# Redesigning a minibinder against a GCN5 family acetyltransferase

The target is a GCN5 family acetyltransferase from Actinomycetes.

Target sequence: MTAIDIRPATPADTARIAEVWEGAWRDGHVGHIPDELLVHRRSESFISRSAAMIDRTRVAVVAGTIVGFVTLKVDEIEQLMVDAAARGTGVAPALLSDGARRLLAAGHEQPWLAVVTGNARARHFYEREGWRDAGHLDYQAPVEGGTVTVSCRRYELILAG

Starting minibinder: GPSEEDEEEYLEMKKKHRKLLEIRIDKILKNSKLRRKWKDYKDEGEEEKAKEAKKELEEHEKKFRKYEKFFQKELGKYKKVAKKYEDLVNN

Predicted structure:
């Protein structure tokens, strides 16, 4: 039995969050995103991006180690990343549930998230967890000096059957 | 400005609203858990267990729709009290 502790991120967590983010992002996105975006997602970008989102991020800690995180932006679960070694252990469902609860408690009527169209593993995961594909979304991924458009599917939390 | 009675009414309605919201959230997240259970049995080929899980999900969804109707009525009452209080604070 492994206890999962979900808590707010602190600035001291930045380097570890960036490490988890880069690993999970590359595992889920290489081969599914425009080359233009890949050029902007170098290792150092994950450090600065991680630092910029600390106040919106909660981490999952297992045995003293951060193994995943969830980041919220208004009504969106903007990022949900889990270390490869922690997959299948309940960490991703726990973080997703924590994020959804916090969005609903803040009064948002329809929690949502974006999944890159080609990321079948993530799409299956969210459908299994009670989210539904709500259609195409041209997602504007932020990069230095602008955005890169990424073909995504909008997923929405199923509130009632 | 608002009277002590106005403030007390607002704080009591806010407290009630918070309790009702927590119940709503719990019901939404329970729906997610029941849907996961049903999907798991379907993917595993456990047809009888999937049928039972789907029935449980549908029963929960009926109860949730009834609660949601009640919740939306109570939300409307809270919003009125909150607006009245906000207006008094700003005047």
């Amino acid at each position: 039995m492994t206890a999962i502790d979900i808590r707010p991120a602190t600035p001291a967590d930045t380097a570890r969050i960036a490490e988890v983010w880069e690993g999970a992002w590359r595992d889920g996105h290489v081969g599914h995103i425009p080359d233009e975006l890949l050029v902007h997602r170098r290792s150092e970008s994950f450090i600065s991006r991680s630092a910029a989102m600390i106040d919106r991020t909660r981490v999952a800690v297992v045995a003293g180690t951060i193994v995943g995180f969830v980041t919220l932006k208004v009504d969106e679960i903007e990022q949900l990343m889990v270390d490869a070694a922690a997959r299948g252990t309940g960490v991703a469902p726990a973080l997703l549930s924590d994020g959804a609860r916090r969005l609903l408690a803040a009064g948002h009527e329809q929690p949502w998230l974006a999944v890159v169209t080609g990321n079948a593993r993530a799409r299956h995961f969210y459908e299994r967890e009670g989210w539904r594909d709500a259609g195409h979304l041209d997602y504007q991924a932020p990069v230095e000096g602008g955005t890169v458009t990424v073909s995504c599917r909008r997923y929405e939390l199923i509130l009632a059957g | 400005g608002p009277s002590e009675e106005d403030e007390e009414e607002y704080l009591e309605m806010k407290k009630k609203h918070r309790k009702l919201l927590e119940i709503r959230i719990d019901k939404i997240l329970k729906n997610s858990k029941l849907r996961r259970k049903w999907k798991d049995y379907k993917d595993e080929g456990e047809e009888e267990k999937a049928k039972e899980a789907k029935k449980e999900l549908e029963e929960h969804e009926k109860k949730f729709r009834k609660y949601e109707k009640f919740f939306q009525k109570e939300l409307g009452k809270y919003k009125k009290v909150a607006k009245k209080y906000e207006d008094l604070v700003n005047n």

All structures and binding outcomes here are computed predictions rather than measurements.

## Step 1: Arg35 to Glu, Asp40 to Glu

Changing Arg35 to Glu and Asp40 to Glu in the binder's first helix gives a far poorer predicted binder. Arg35 originally lies against target Ile158, and Asp40 forms a salt bridge with target Arg128. The variant cannot be placed reliably, so either the charge reversal or the longer acid could be responsible. The starting design remains the running best.

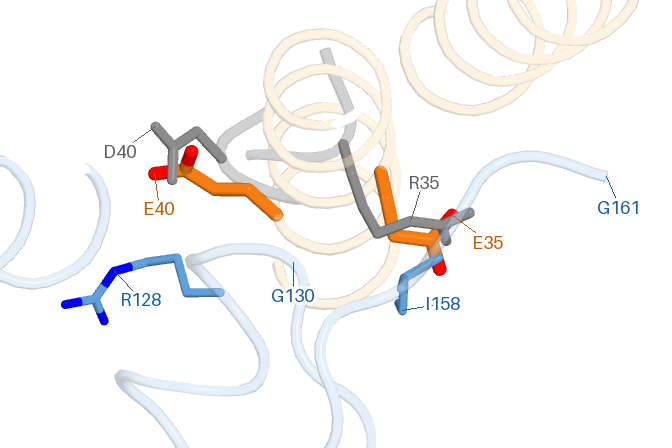
Arg35 to Glu and Asp40 to Glu near target Arg128 and Ile158, with old side chains gray, new ones orange and target residues blue. These views use one predicted model apiece and draw its polar contacts as dashes; some don't hold up in repeat predictions, and the text doesn't count them.

## Step 2: Leu29 to Asp, Arg36 to Tyr, Phe64 to Trp

With Leu29 to Asp, Arg36 to Tyr and Phe64 to Trp, the modelled interface deteriorates. The binder sits differently. Where Leu29 leans on target Arg101, Asp29 adds a salt bridge and hydrogen-bonds to target Ser97. However, position 36 leaves target Arg128 and its salt bridge with Glu129 for the target's Gly88, Thr89, Gly90 and Pro93. In the second helix, position 64 abandons target Leu159 and Ala160 and only grazes Arg128. The new contacts apparently fail to repay these losses.

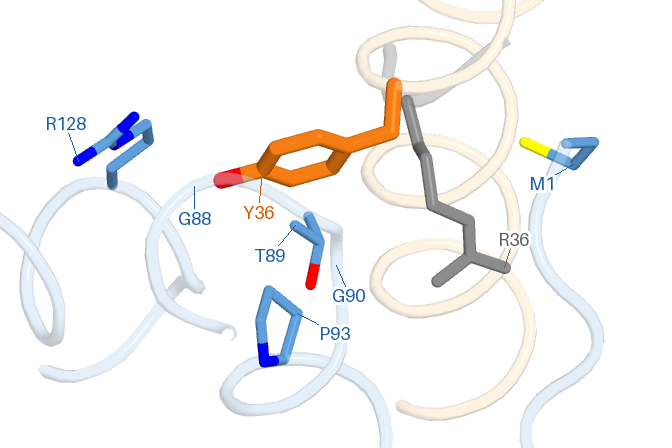
Arg36 to Tyr near target Gly88, Thr89, Gly90 and Pro93, with the old binder overlaid on the new pose.

## Step 3: Ile25 to Met, Asp26 to Tyr, Asp40 to Glu

Together, Ile25 to Met, Asp26 to Tyr and Asp40 to Glu are predicted to be strongly deleterious. In the running best, Ile25 nestles against target Arg101, Leu104 and Ala105, while Asp26 and Asp40 pair with target Arg101 and Arg128. Tyrosine removes a complementary charge, but without a dependable model of the complex, its share is unknown.

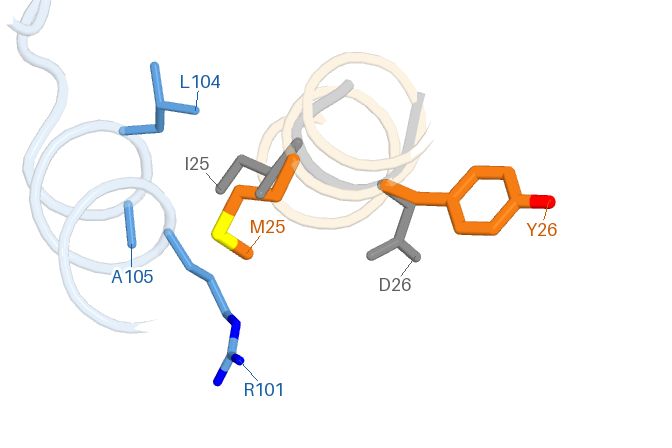
Ile25 to Met and Asp26 to Tyr beside target Arg101, Leu104 and Ala105.

## Step 4: Asp26 to Glu, Leu29 to Phe, Asp40 to Ile

The variant with Asp26 to Glu, Leu29 to Phe and Asp40 to Ile is a poorer predicted binder. Phe29 covers more of the target than leucine does, reaching Ser97, Ala100 and Leu104 as well as Arg101. Yet Glu26 loses the salt bridge to target Arg101, and Ile40 meets target Arg128 without pairing with its charge. The extra nonpolar contact seems to be worth less than the lost bridges.

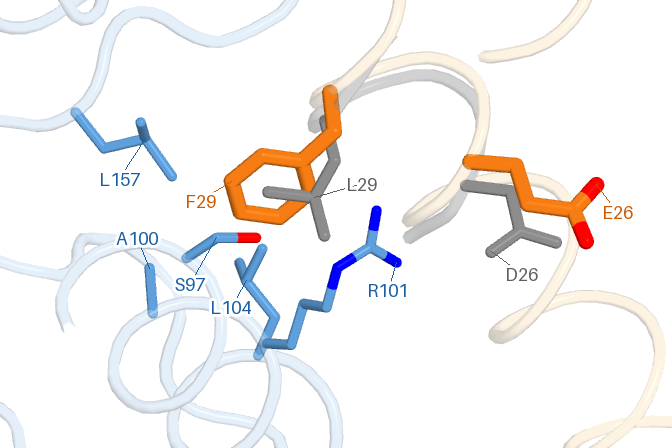
Leu29 to Phe and Asp26 to Glu with target Ser97, Ala100, Arg101 and Leu104.

## Step 5: Ile25 to Leu, Asp43 to Glu, Tyr67 to Phe

After Ile25 to Leu, Asp43 to Glu and Tyr67 to Phe, the modelled interface deteriorates sharply, and no convincing arrangement emerges. Beforehand, Asp43 only brushes target His124, and Tyr67 has no consistent partner. Suspicion therefore falls on position 25, where isoleucine's branching may suit the surface around target Leu104, although that change is not tested alone.

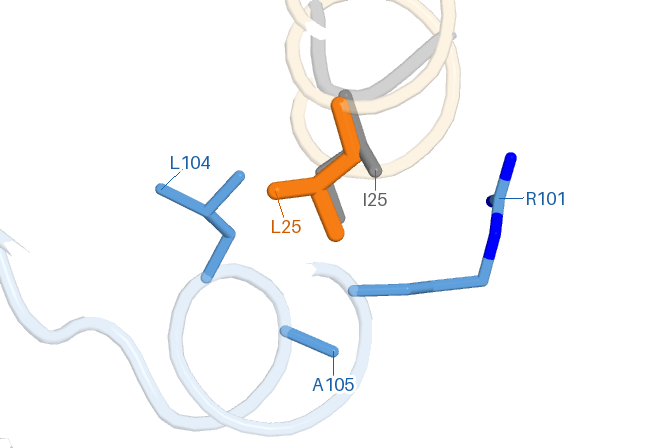
Ile25 to Leu near target Arg101, Leu104 and Ala105, with the variant overlaid on the earlier pose.

## Step 6: Ile25 to Met, Arg36 to Lys, Asp40 to Tyr

Combining Ile25 to Met, Arg36 to Lys and Asp40 to Tyr yields a much poorer predicted binder, with uncertain placement. Methionine is more flexible than the isoleucine beside target Leu104, lysine lacks the guanidinium that pairs with target Glu129, and tyrosine offers target Arg128 no negative charge. Any of these could matter.

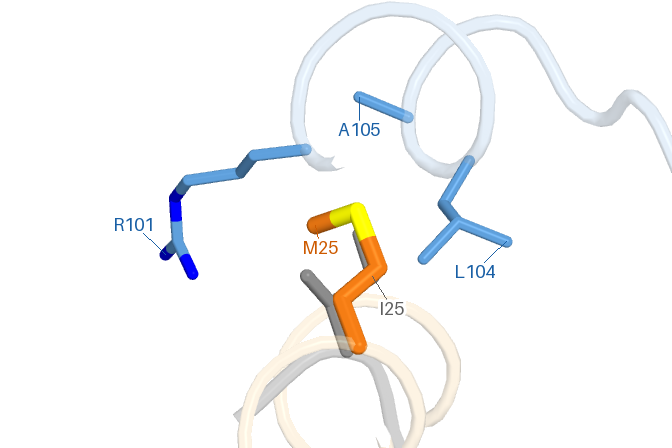
Ile25 to Met beside target Arg101, Leu104 and Ala105.

## Step 7: Leu29 to Glu, Asp40 to Ser

Leu29 to Glu with Asp40 to Ser is predicted to be highly deleterious. Glu29 turns leucine's nonpolar contact with target Arg101 into a salt bridge, while Ser40 gives up the bridge to target Arg128 and scarcely reaches it. Salt bridges do not appear interchangeable here, perhaps because Arg101 already has acidic partners in binder Glu22 and Asp26.

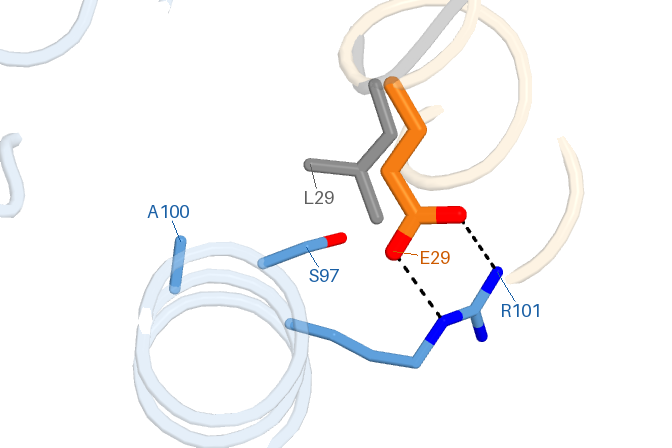
Leu29 to Glu with target Ser97, Ala100 and Arg101.

## Step 8: Leu21 to Phe, Ile28 to Val

Changing Leu21 to Phe and Ile28 to Val produces a far poorer predicted binder. Leu21 normally rests on target Ala105, and Ile28 sits among target Leu104, Leu157 and Leu159. Both replacements stay hydrophobic, one larger and one smaller, suggesting a problem of shape, but the modelled complex is too uncertain to locate it.

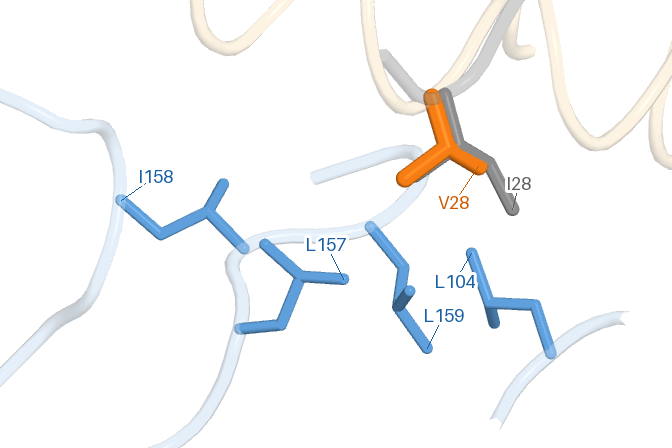
Ile28 to Val among target Leu104, Leu157 and Leu159.

## Step 9: Glu22 to Ile, Lys39 to Phe, Asp40 to Leu

With Glu22 to Ile, Lys39 to Phe and Asp40 to Leu, the modelled interface deteriorates severely, leaving no clear binding position. In the running best, Glu22 pairs with target Arg101, while Lys39 and Asp40 both meet target Arg128. Taking an acidic partner from each arginine plausibly contributes, though the ring's effect cannot be separated out.

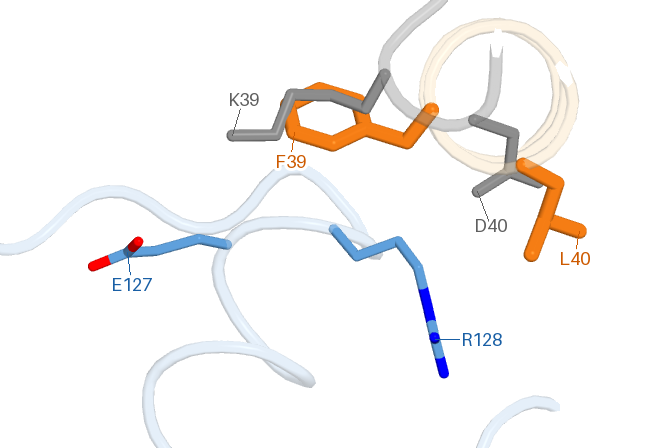
Lys39 to Phe and Asp40 to Leu near target Glu127 and Arg128.

## Step 10: Glu22 to Trp, Arg36 to Gln, Glu61 to Arg

Glu22 to Trp, Arg36 to Gln and Glu61 to Arg are jointly predicted to be very deleterious. They remove charges that pair with target Arg101 and Glu129, and reverse the charge beside target Gly161. Lost electrostatic complementarity is a reasonable guess, but there are no trustworthy new contacts to inspect.

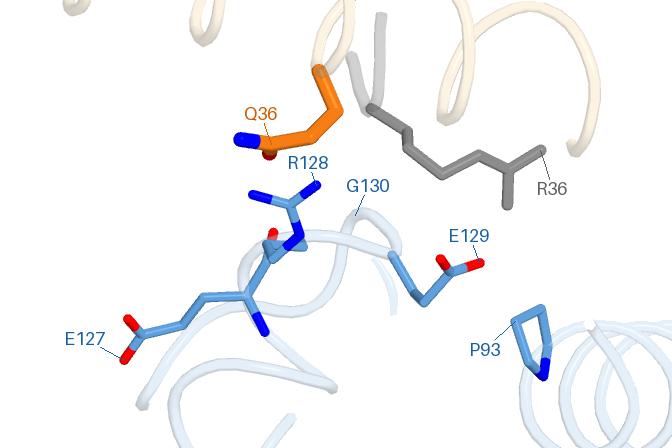
Arg36 to Gln near target Arg128 and Glu129.

## Step 11: Ile28 to Val, Lys39 to Trp

The variant with Ile28 to Val and Lys39 to Trp is a better predicted binder. Val28 keeps isoleucine's contacts with target Leu104, Leu157 and Leu159. Where lysine meets only target Arg128, the broad indole of Trp39 also covers target His124 and Glu127. On the second helix, Arg65 replaces Glu61 against target Gly161, and Glu68 reaches target Ala160.

Tryptophan's wider coverage is the likelier explanation, though it is not isolated. Since valine is tolerated here, the setback in step 8 probably involves Phe21. Both changes enter the running best.

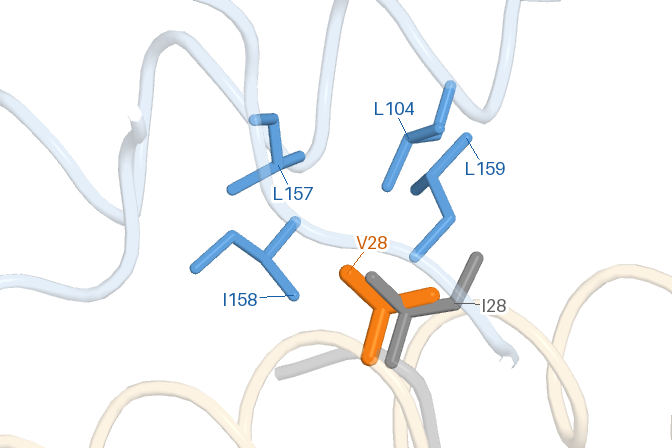
Ile28 to Val beside target Leu104, Leu157 and Leu159.

## Step 12: Leu21 to Tyr, Asn31 to Asp

On changing Leu21 to Tyr and Asn31 to Asp, the modelled interface deteriorates greatly. Tyr21 retains the contact with target Ala105 and hydrogen-bonds to the backbone of target Leu104, while position 31 stays at the fringe near target Ile158. Further along, Trp39 loses target His124 and Glu127. A ring at position 21 may shift how the helix sits, although the added charge could also contribute.

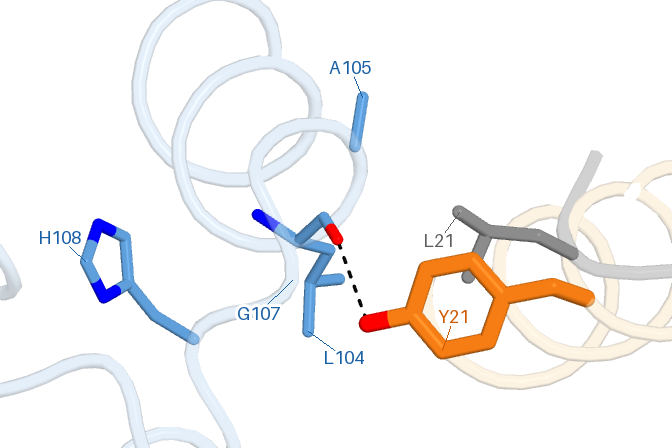
Leu21 to Tyr near target Leu104 and Ala105.

## Step 13: Arg35 to Glu, Trp39 to Phe, Arg65 to Lys

Arg35 to Glu, Trp39 to Phe and Arg65 to Lys make a much poorer predicted binder, whose position is unresolved. The changes reverse the charge beside target Ile158, shrink the ring over target His124, Glu127 and Arg128, and shorten the side chain meeting target Gly161. Glu35 also appears in step 1, making it a suspect, but never appears alone.

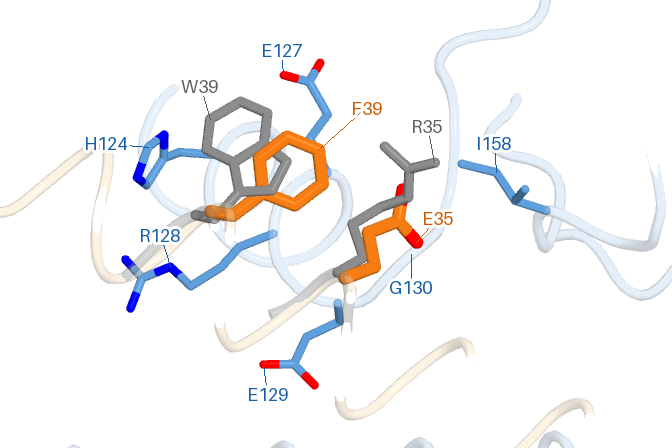
Trp39 to Phe and Arg35 to Glu near target His124, Glu127, Arg128 and Ile158, with the variant overlaid on the earlier pose.

## Step 14: Asp40 to Lys, Lys79 to Gly

Asp40 to Lys with Lys79 to Gly is predicted to be deleterious. Lys40 loses the bridge to target Arg128, as expected for like charges, and Trp39 slips off target His124 and Glu127. A new hydrogen bond from binder Ser32 to the backbone of target Glu129 apparently cannot compensate. Gly79 gives up a glancing contact with target Glu109 and may also loosen the second helix.

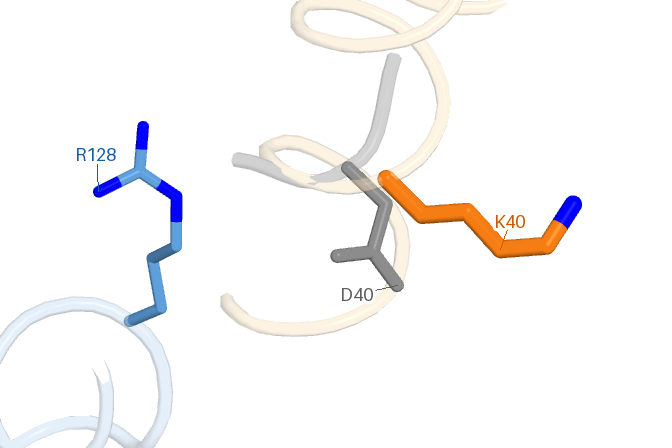
Asp40 to Lys with target Arg128.

## Step 15: Ser32 to Met, Arg35 to Asn, Glu61 to Gln

With Ser32 to Met, Arg35 to Asn and Glu61 to Gln, the modelled interface improves. Serine only skims the surface, whereas Met32 reaches the hydrophobic target residues Leu96 and Leu157. Asn35 leaves target Ile158 to lie against the target's Gly130 and hydrogen-bond to its backbone at Glu127 and Arg128. Binder Leu29 gains target Ser97, while Arg65 loses target Gly161.

Position 61 has no persistent contact before or after, so the gain probably comes from methionine's reach, asparagine's amide, or both. All three changes join the running best.

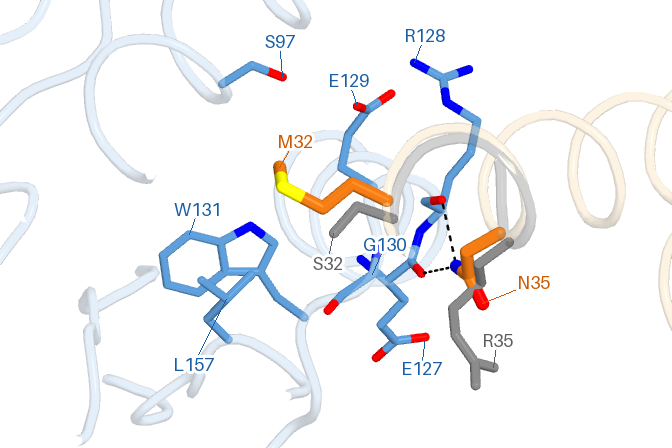
Ser32 to Met and Arg35 to Asn with target Glu127, Arg128, Gly130 and Leu157.

## Step 16: Lys27 to Tyr, Glu59 to Asp, Glu68 to Asp

The combination of Lys27 to Tyr, Glu59 to Asp and Glu68 to Asp is predicted to be roughly neutral. Positions 27 and 59 have no lasting target contact in either design, and Asp68 meets target Ala160 as glutamate does. A salt bridge appears between binder Lys79 and target Glu109 without evident net benefit, and the changes are not kept.

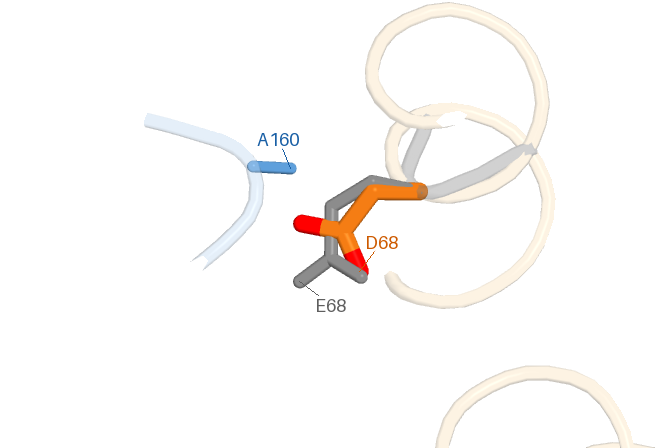
Glu68 to Asp beside target Ala160.

## The final design

The best design overall comes from step 15. It carries Ile28 to Val, Ser32 to Met, Arg35 to Asn, Lys39 to Trp and Glu61 to Gln, and is a far better predicted binder than the start, with a confidently modelled interface.

Final sequence: GPSEEDEEEYLEMKKKHRKLLEIRIDKVLKNMKLNRKWWDYKDEGEEEKAKEAKKELEEHQKKFRKYEKFFQKELGKYKKVAKKYEDLVNN

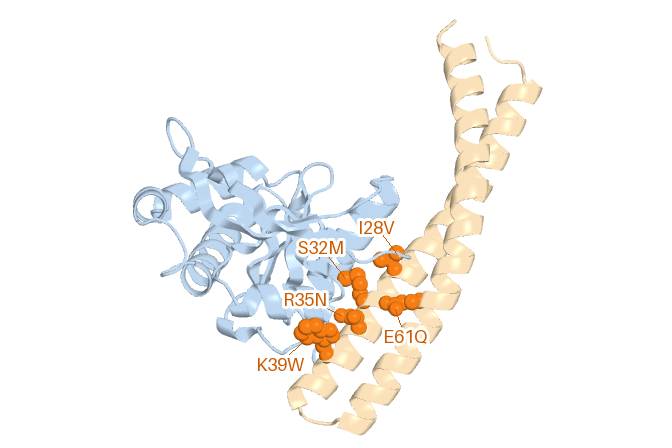
The final complex, with the target pale blue, the binder pale orange and side chains that differ from the start as orange spheres.

## What this target wants from a binder

The predictions favor a first helix with a hydrophobic stripe: Leu21 and Ile25 around target Ala105, Val28 among target Leu104, Leu157 and Leu159, Leu29 beside target Ser97, and a long Met32 reaching target Leu96. Beyond it, they favor a short amide at position 35 for the target backbone and tryptophan at 39 across target His124, Glu127 and Arg128.

Complementary charges flank the stripe, with binder Asp26, Arg36 and Asp40 pairing with target Arg101, Glu129 and Arg128, respectively. Binder Asp43 hydrogen-bonds to target His124, while Phe64, Arg65 and Glu68 on the second helix gather around target Ala160.

The predictions argue against replacing Ile25, Asp26, Arg36 or Asp40, even conservatively, and against aromatic rings at binder position 21 or acids at 29 and 35. Each caution is inferred from changes made in combination.